# Binder substitutions at the surface of an L7Ae/L30e/S12e/Gadd45 family protein

The surface covered by the binder combines a short strand, exposed loops and parts of several helices, with acidic, basic and hydrophobic side chains close together. It belongs to a ribosomal L7Ae/L30e/S12e/Gadd45 family protein from Eubacteriales, and an 80-residue minibinder meets it with its second and third helices. All structures here are predictions, and every binding outcome is computed from their interfaces rather than measured.

Target sequence: MLETLQEKPLKVGMKQVQRAVENGETSEVYLAEDADDFILHRLLELCKQRNIAAIKVPTMKELGQACGIDVGAAVACVVREN

Starting binder: SNEFKKEINKIKNDALKKIDKSFKENGIVNEKALKTFKSEVMIEFAQIFKSNKSDEEKLEQAKDVAADVEHEVKYYVKSQ

Computed backbone of the complex, before any changes:
Amino acid sequence: MLETLQEKPLKVGMKQVQRAVENGETSEVYLAEDADDFILHRLLELCKQRNIAAIKVPTMKELGQACGIDVGAAVACVVREN
Amino acid sequence: SNEFKKEINKIKNDALKKIDKSFKENGIVNEKALKTFKSEVMIEFAQIFKSNKSDEEKLEQAKDVAADVEHEVKYYVKSQ
């Protein structure tokens, strides 16, 4: 799942992921477990309300690498195709 | 242009410094939170640099991102 993530249309970062969830553009959200839970709180609540899978990744470094970026990432999502 | 790129990088670096300053001024010692906020700044600015928008639009986005992060950090430190 993480290994093929870069092959999919991605949004990375809190603002882009929150917007995608709000707009119904994603059903697949990834969260780094070493990111701060309080900062992620609003996104986590939104995912729960929308019944969206929140897939946990051990570290921000791993999630960033899976997204093909040089920076650790706290969150990312796969943009839905119809 | 090179001048816009320098200005956008200055806004990014100032935003990163403000996160450290806000944590220090409020006595917050939380490495996870520092890492999370700084990662978000780096990601947002990388996306601005990659975008197909004009230099002026990129500069305006940079200012908006910096303001948003400053607001979120203030909210975070107040809740601690």
């Amino acid at each position: 799942m993480l290994e093929t993530l870069q092959e999919k249309p991605l949004k990375v970062g809190m603002k882009q992921v929150q917007r995608a969830v709000e707009n119904g553009e994603t059903s697949e959200v990834y969260l780094a477990e070493d990111a701060d839970d309080f900062i992620l709180h609003r996104l986590l609540e939104l995912c729960k309300q929308r019944n969206i899978a929140a897939i946990k990744v051990p570290t921000m470094k791993e999630l960033g690498q899976a997204c093909g970026i040089d920076v650790g990432a706290a969150v990312a999502c796969v943009v839905r195709e119809n | 242009s090179n001048e816009f790129k320098k200005e956008i990088n200055k806004i990014k670096n100032d935003a990163l410094k403000k996160i450290d300053k806000s944590f220090k001024e409020n006595g917050i010692v939380n490495e996870k939170a520092l890492k999370t906020f700084k990662s978000e700044v780096m990601i947002e600015f990388a996306q601005i640099f990659k975008s197909n928008k004009s230099d002026e639009e990129k500069l305006e986005q940079a200012k908006d991102v910096a303001a948003d992060v400053e607001h979120e950090v203030k909210y975070y430190v107040k809740s601690q």

Each variant carries several substitutions in the binder and is compared with the parent, the best design up to that point.

## The second helix and the flanking third helix

The first variant combines K35R and S39D in the second helix with Y75L and Y76H in the third. Lys35 forms a salt bridge with the target's Asp34, Ser39 hydrogen-bonds to its Gly72 backbone, and both tyrosines rest on its Phe38. The set is predicted to weaken binding greatly. Only glancing contacts remain at these positions, so the cost may be shared between lost polar bonds and lost aromatic packing.

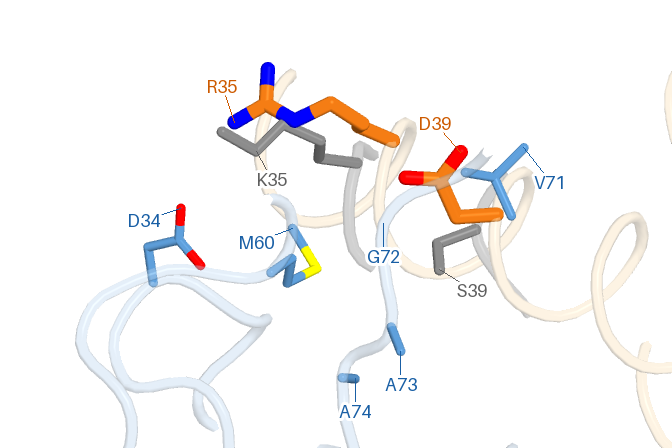
S39D and K35R near target Asp34, Met60 and Gly72, with old side chains gray, new ones orange and target residues blue. Each close-up shows one of several predicted models, with close polar atoms joined by dashes; only those that persist from model to model count as bonds in the text.

S39R, E40R, Q47A and S79D replace residues that bond to the target backbone at Gly72, Met14 and Val12 and, in the last case, touch its Phe38. This variant comes out far behind in the prediction. No reliable bound arrangement emerges, perhaps because bulky arginines fit poorly so close to the target's main chain.

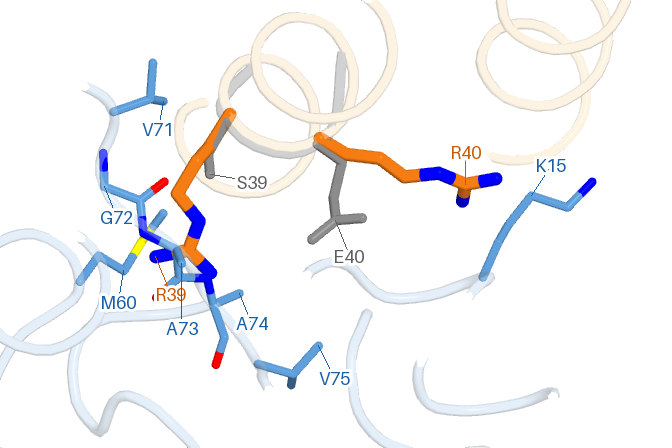
E40R and S39R, overlaid on the parent's pose, near target Lys15, Met60 and Gly72.

Next come A33N, I43H and D68Q. Ala33 lies against the target's Asp36, Ile43 sits among its Val12, Ile69 and Ala73, and Asp68 pairs with its Lys15. The variant is markedly inferior by the score. Its placement is uncertain, but polar histidine plausibly suits that hydrophobic patch badly, and glutamine cannot form a salt bridge.

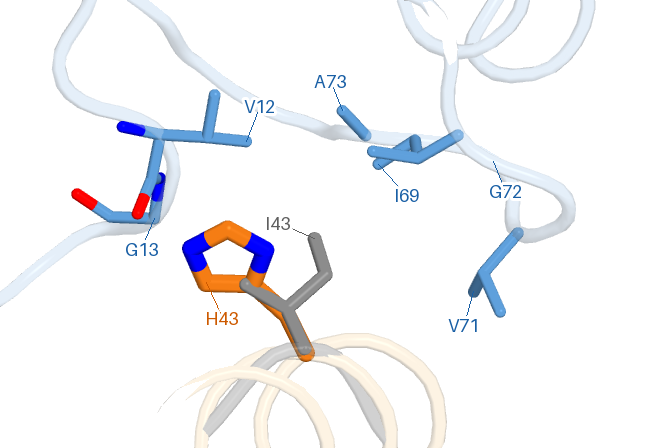
I43H, overlaid on the parent's pose, near target Val12, Ile69 and Ala73.

E40D, Q47N and S79A shorten the side chains at the target's Met14, Val12 and Gln16, and Phe38. Together they are predicted to be harmless, and the parent stays. Asp40 and Asn47 preserve the backbone hydrogen bonds, and Ala79 still touches the target's Phe38. The bond to its Gln16 disappears, possibly offset by Glu44 engaging its Lys15.

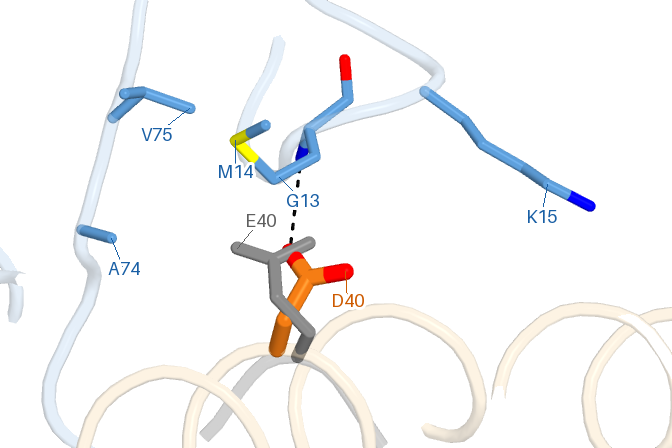
E40D beside target Gly13, Met14 and Lys15.

Alongside N30H, in a loop that grazes the target's Asp36, T36N and I43T alter a residue bonded to that aspartate's backbone and the isoleucine in the hydrophobic patch. The prediction puts this variant far behind. With no dependable pose, one can only infer that added polarity is costly at Thr36, which also covers the target's Ile39, or at Ile43.

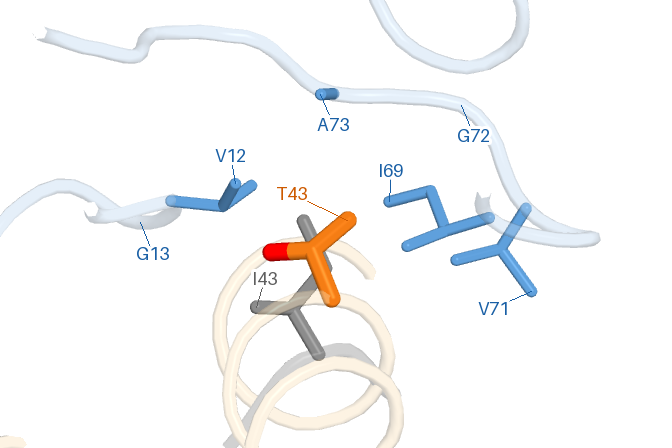
I43T among target Val12, Ile69 and Ala73.

## The acidic loop and neighbouring contacts

K32R, F37H and E72D change a lysine lying along the target's Asp34 and Asp36, a phenylalanine on its Ile39 and a glutamate brushing its Arg42. The variant finishes level with the parent in the prediction and is not kept. Arg32 adds backbone hydrogen bonds to the target's Glu33 and Ala35, and His37 maintains the packing. Asp72 takes over the salt bridge from Asp68, suggesting that the target's Lys15 accepts either partner.

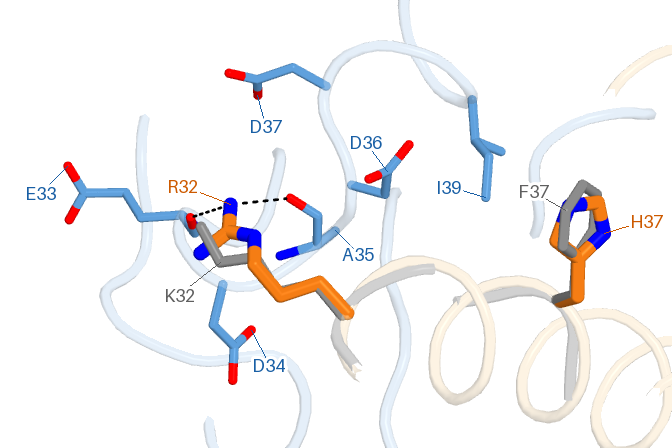
K32R and F37H near target residues Glu33 to Asp37 and Ile39.

T36W, I43Y, D68Y and Y76N act on the contacts with the target's Asp36, hydrophobic patch, Lys15 and Phe38, respectively. They are predicted to be very harmful. The model cannot place the binder with confidence; large rings at positions 36 and 43 may hold the helix away from the surface.

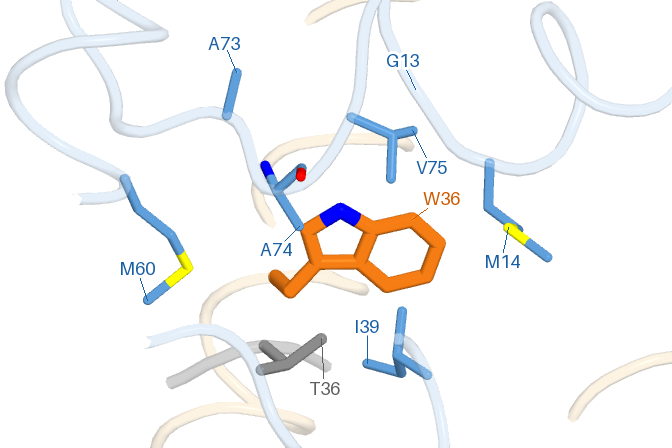
T36W near target Met14, Ile39 and Met60.

K32R returns with K35F and E44K. The original lysines face the target's acidic loop around Asp34, while Glu44 just reaches its Lys15. Predicted binding weakens sharply, and no credible complex results. Since Arg32 was tolerated earlier, suspicion falls on the phenylalanine beside the acidic loop or on charge repulsion between Lys44 and the target's Lys15.

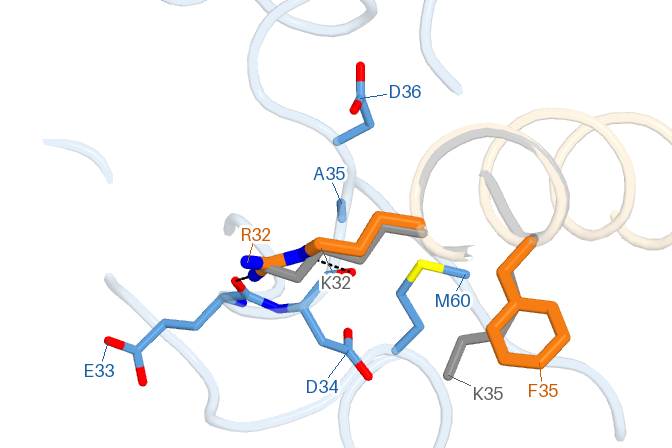
K32R and K35F beside target Asp34, Asp36 and Met60.

## The hydrophobic patch and the backbone around it

M42F and I43Y put rings where aliphatic residues meet the target's Val71 and Val12, while D68S and Y75S shrink the partners of its Lys15 and Phe38. By the score, the result is much inferior. The binding geometry is unresolved, though crowding at the patch would fit the earlier variant containing Tyr43.

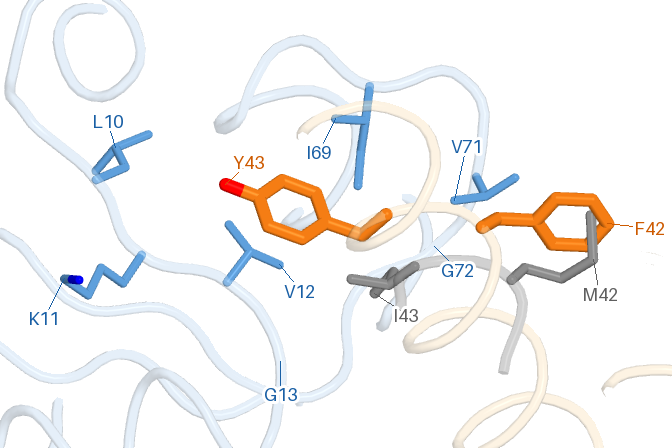
I43Y and M42F near target Val12, Ile69 and Val71.

T36S, E40Q and Y76L modify the residues bonded to the target backbone at Asp36 and Met14, and a tyrosine spanning its Phe38 and Ile39. This combination falls far behind in the prediction, without a trustworthy pose. Serine lacks threonine's methyl group, glutamine lacks the charge that favours accepting a backbone hydrogen bond, and leucine lacks the ring; any of these could matter.

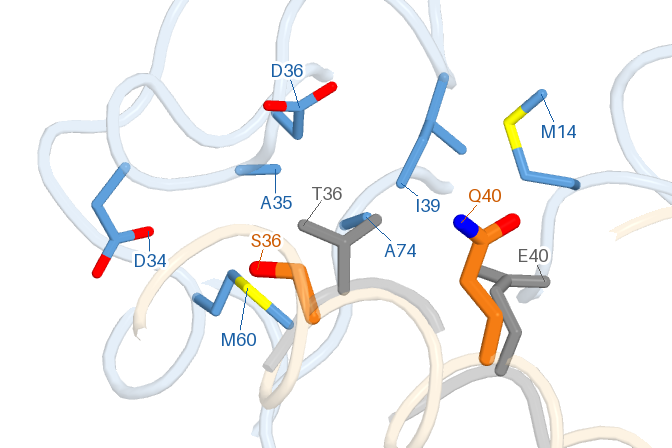
E40Q and T36S, overlaid on the parent's pose, near target Met14, Asp36 and Ile39.

E40D and Q47N, at the target's Met14 and Val12, reappear with I43V in the patch and D64Q, which has no persistent target contact. The set is predicted to strengthen binding and becomes the parent. Both backbone bonds survive, and Val43 touches the target's Val12 and Ala73 but no longer its Ile69. Because the first two substitutions were neutral alongside S79A, a smaller hydrophobic residue that lets the helix settle is an attractive explanation, although Gln64 may contribute.

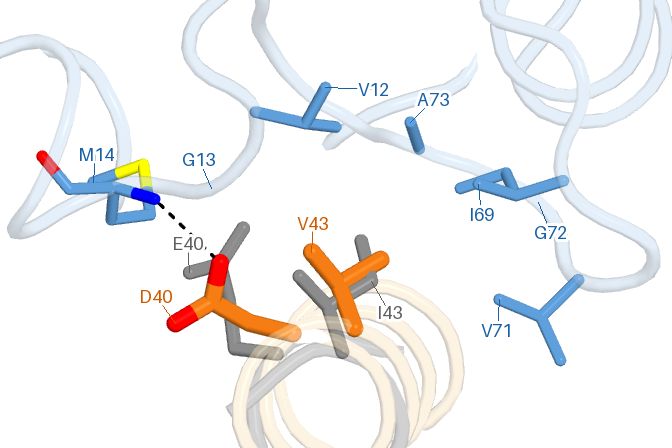
I43V and E40D near target Val12, Met14 and Ala73.

On this new parent, K35R, F37Y, V43F and K50R replace a lysine now only skimming the target's Met60, the phenylalanine on its Ile39, the patch valine and a lysine near its Ile69. The variant is predicted to weaken binding substantially. Phe43 reaches more of the patch and Arg50 bonds to the target's Gly68 backbone, yet the binder loses its hold on Val12's backbone, Lys15 and part of Phe38. The larger ring may gain local contacts by displacing the rest of the interface.

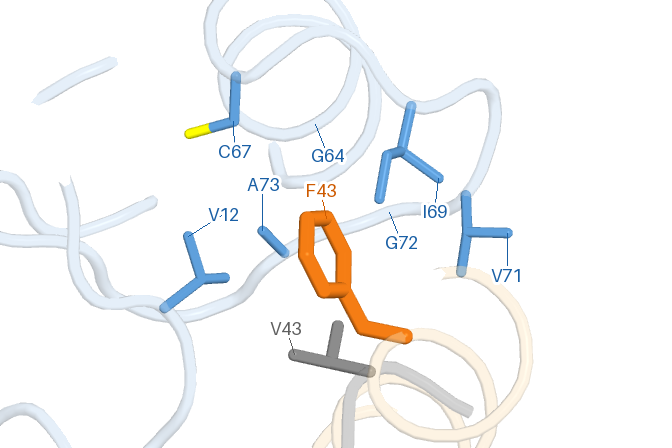
V43F among target Val12, Cys67, Ile69, Val71 and Ala73.

## The margins of the interface

N47G, E72G, S79L and Q80E alter the bond to the target's Val12, a salt bridge this parent makes with its Arg42, and contacts with its Phe38. The prediction finds them strongly harmful. Only Leu79 keeps a target contact, and Asp68 and Tyr75 also disengage. Besides removing polar interactions, the glycines may destabilise their helices.

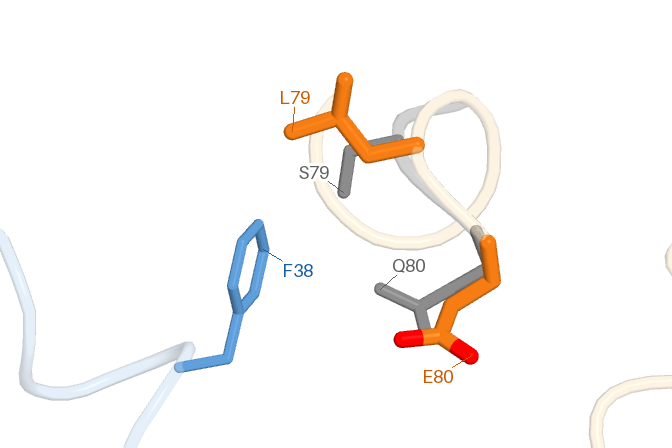
S79L and Q80E beside target Phe38.

S39A removes the hydroxyl bonded to the target's Gly72, while F45Y and A46L enlarge residues with no lasting target contact. This variant comes out ahead in the prediction and is carried forward. Leu46 now rests on the target's Ile69, Glu44 lies against its Lys15, Ala39 only grazes the surface, and Tyr45 stays clear. Leucine plausibly recovers the packing that Val43 gave up, though its effect is not isolated.

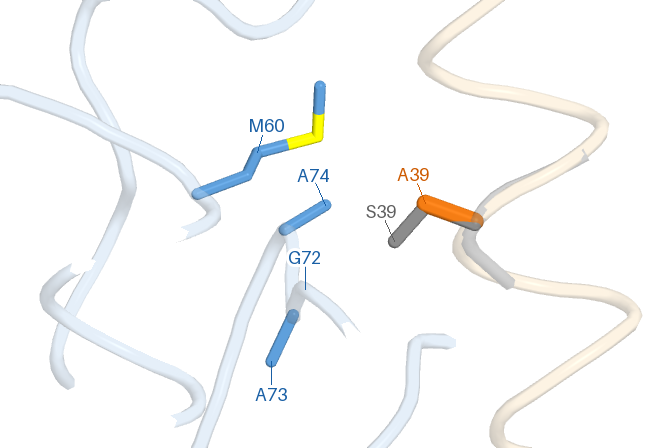
S39A near target Met60, Gly72 and Ala73.

N47G is then paired with D68E, Y75W and S79V, changing the partners of the target's Val12, Lys15 and Phe38. The variant is inferior by the score. Glu68 retains the salt bridge and both Trp75 and Val79 meet Phe38, leaving the vanished backbone bond at position 47 as the likeliest cause.

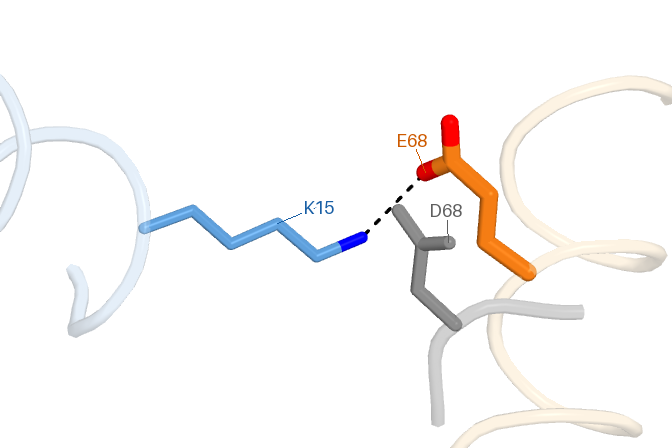
D68E beside target Lys15.

K35A, K50R and Y75E replace a lysine glancing off the target's Met60, another without a stable contact, and a tyrosine on its Phe38. Predicted binding is essentially unchanged, so the parent remains. Arg50 merely brushes the target's Ile69 and Glu75 leaves Phe38, which suggests that Lys35 and Tyr75 are dispensable in this background.

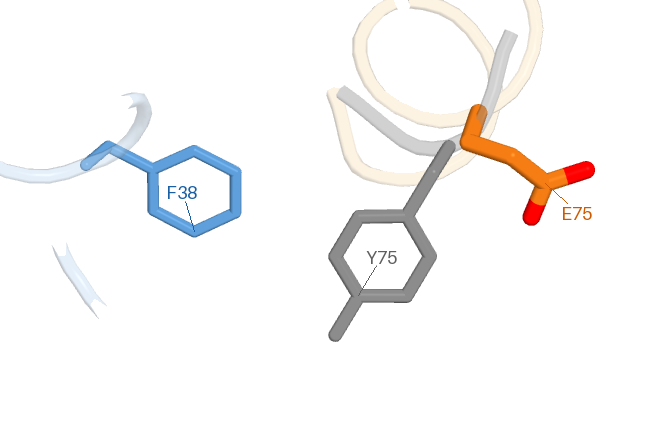
Y75E beside target Phe38.

K32L, K35E and N47A affect the lysine along the target's Asp34 to Asp36, the lysine near its Met60 and the asparagine bonded to its Val12. They are predicted to weaken binding. Leu32 touches only Asp34, Ala47 cannot make the backbone bond, and Glu44 leaves the target's Lys15. A more negative binder surface beside the acidic loop may add to the loss.

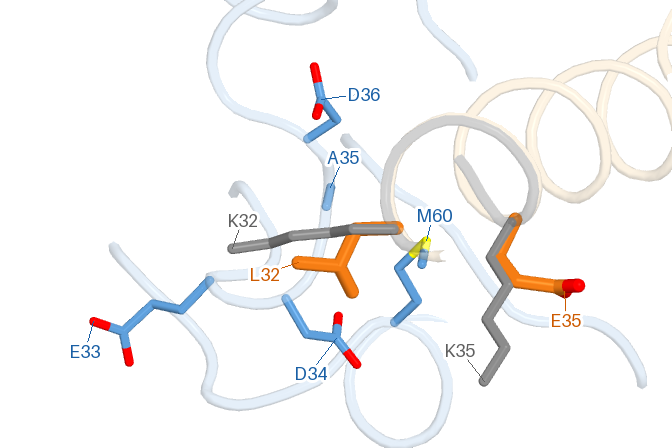
K32L and K35E near target Asp34, Asp36 and Met60.

## What the target asks of a binder

The best design carries S39A, E40D, I43V, F45Y, A46L, Q47N and D64Q. It is superior to the start by the score, and its interface is modelled with confidence.

Best binder: SNEFKKEINKIKNDALKKIDKSFKENGIVNEKALKTFKADVMVEYLNIFKSNKSDEEKLEQAKQVAADVEHEVKYYVKSQ

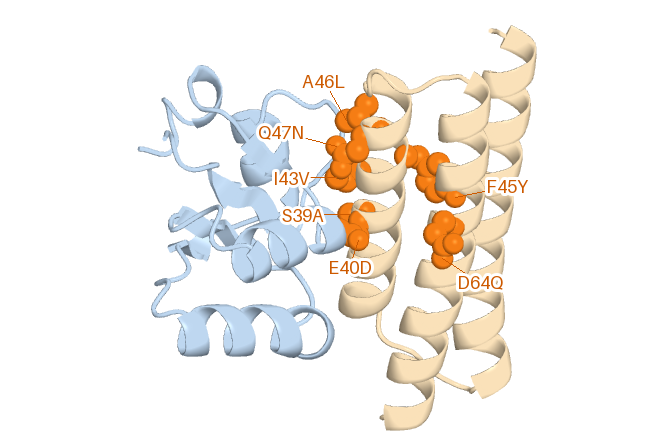
The final complex, with the target pale blue, the binder pale orange and side chains that differ from the start as orange spheres.

Although no variant isolates a single substitution, the predictions favor a second helix anchored to the target's backbone: Thr36 at Asp36, an acidic residue at position 40 at Met14, and asparagine or glutamine at position 47 at Val12. Between these anchors they favor aliphatic packing, with Val43 on the target's Val12 and Ala73, Leu46 on its Ile69 and Met42 on its Val71. Position 39 appears best kept small.

Around this core, the predictions favor lysine or arginine at position 32 along the acidic loop, and acidic residues such as Glu44 and Asp68 near the target's Lys15. Tyr76 covers its Phe38 and Ile39, whereas positions 35, 37, 75 and 79 tolerate some change.

The changes to avoid are those found only in variants predicted to bind less well: rings or polar residues at position 43, charge at 39, glycine or alanine at 47, loss of the acid at 40, and replacement of Thr36 or Tyr76.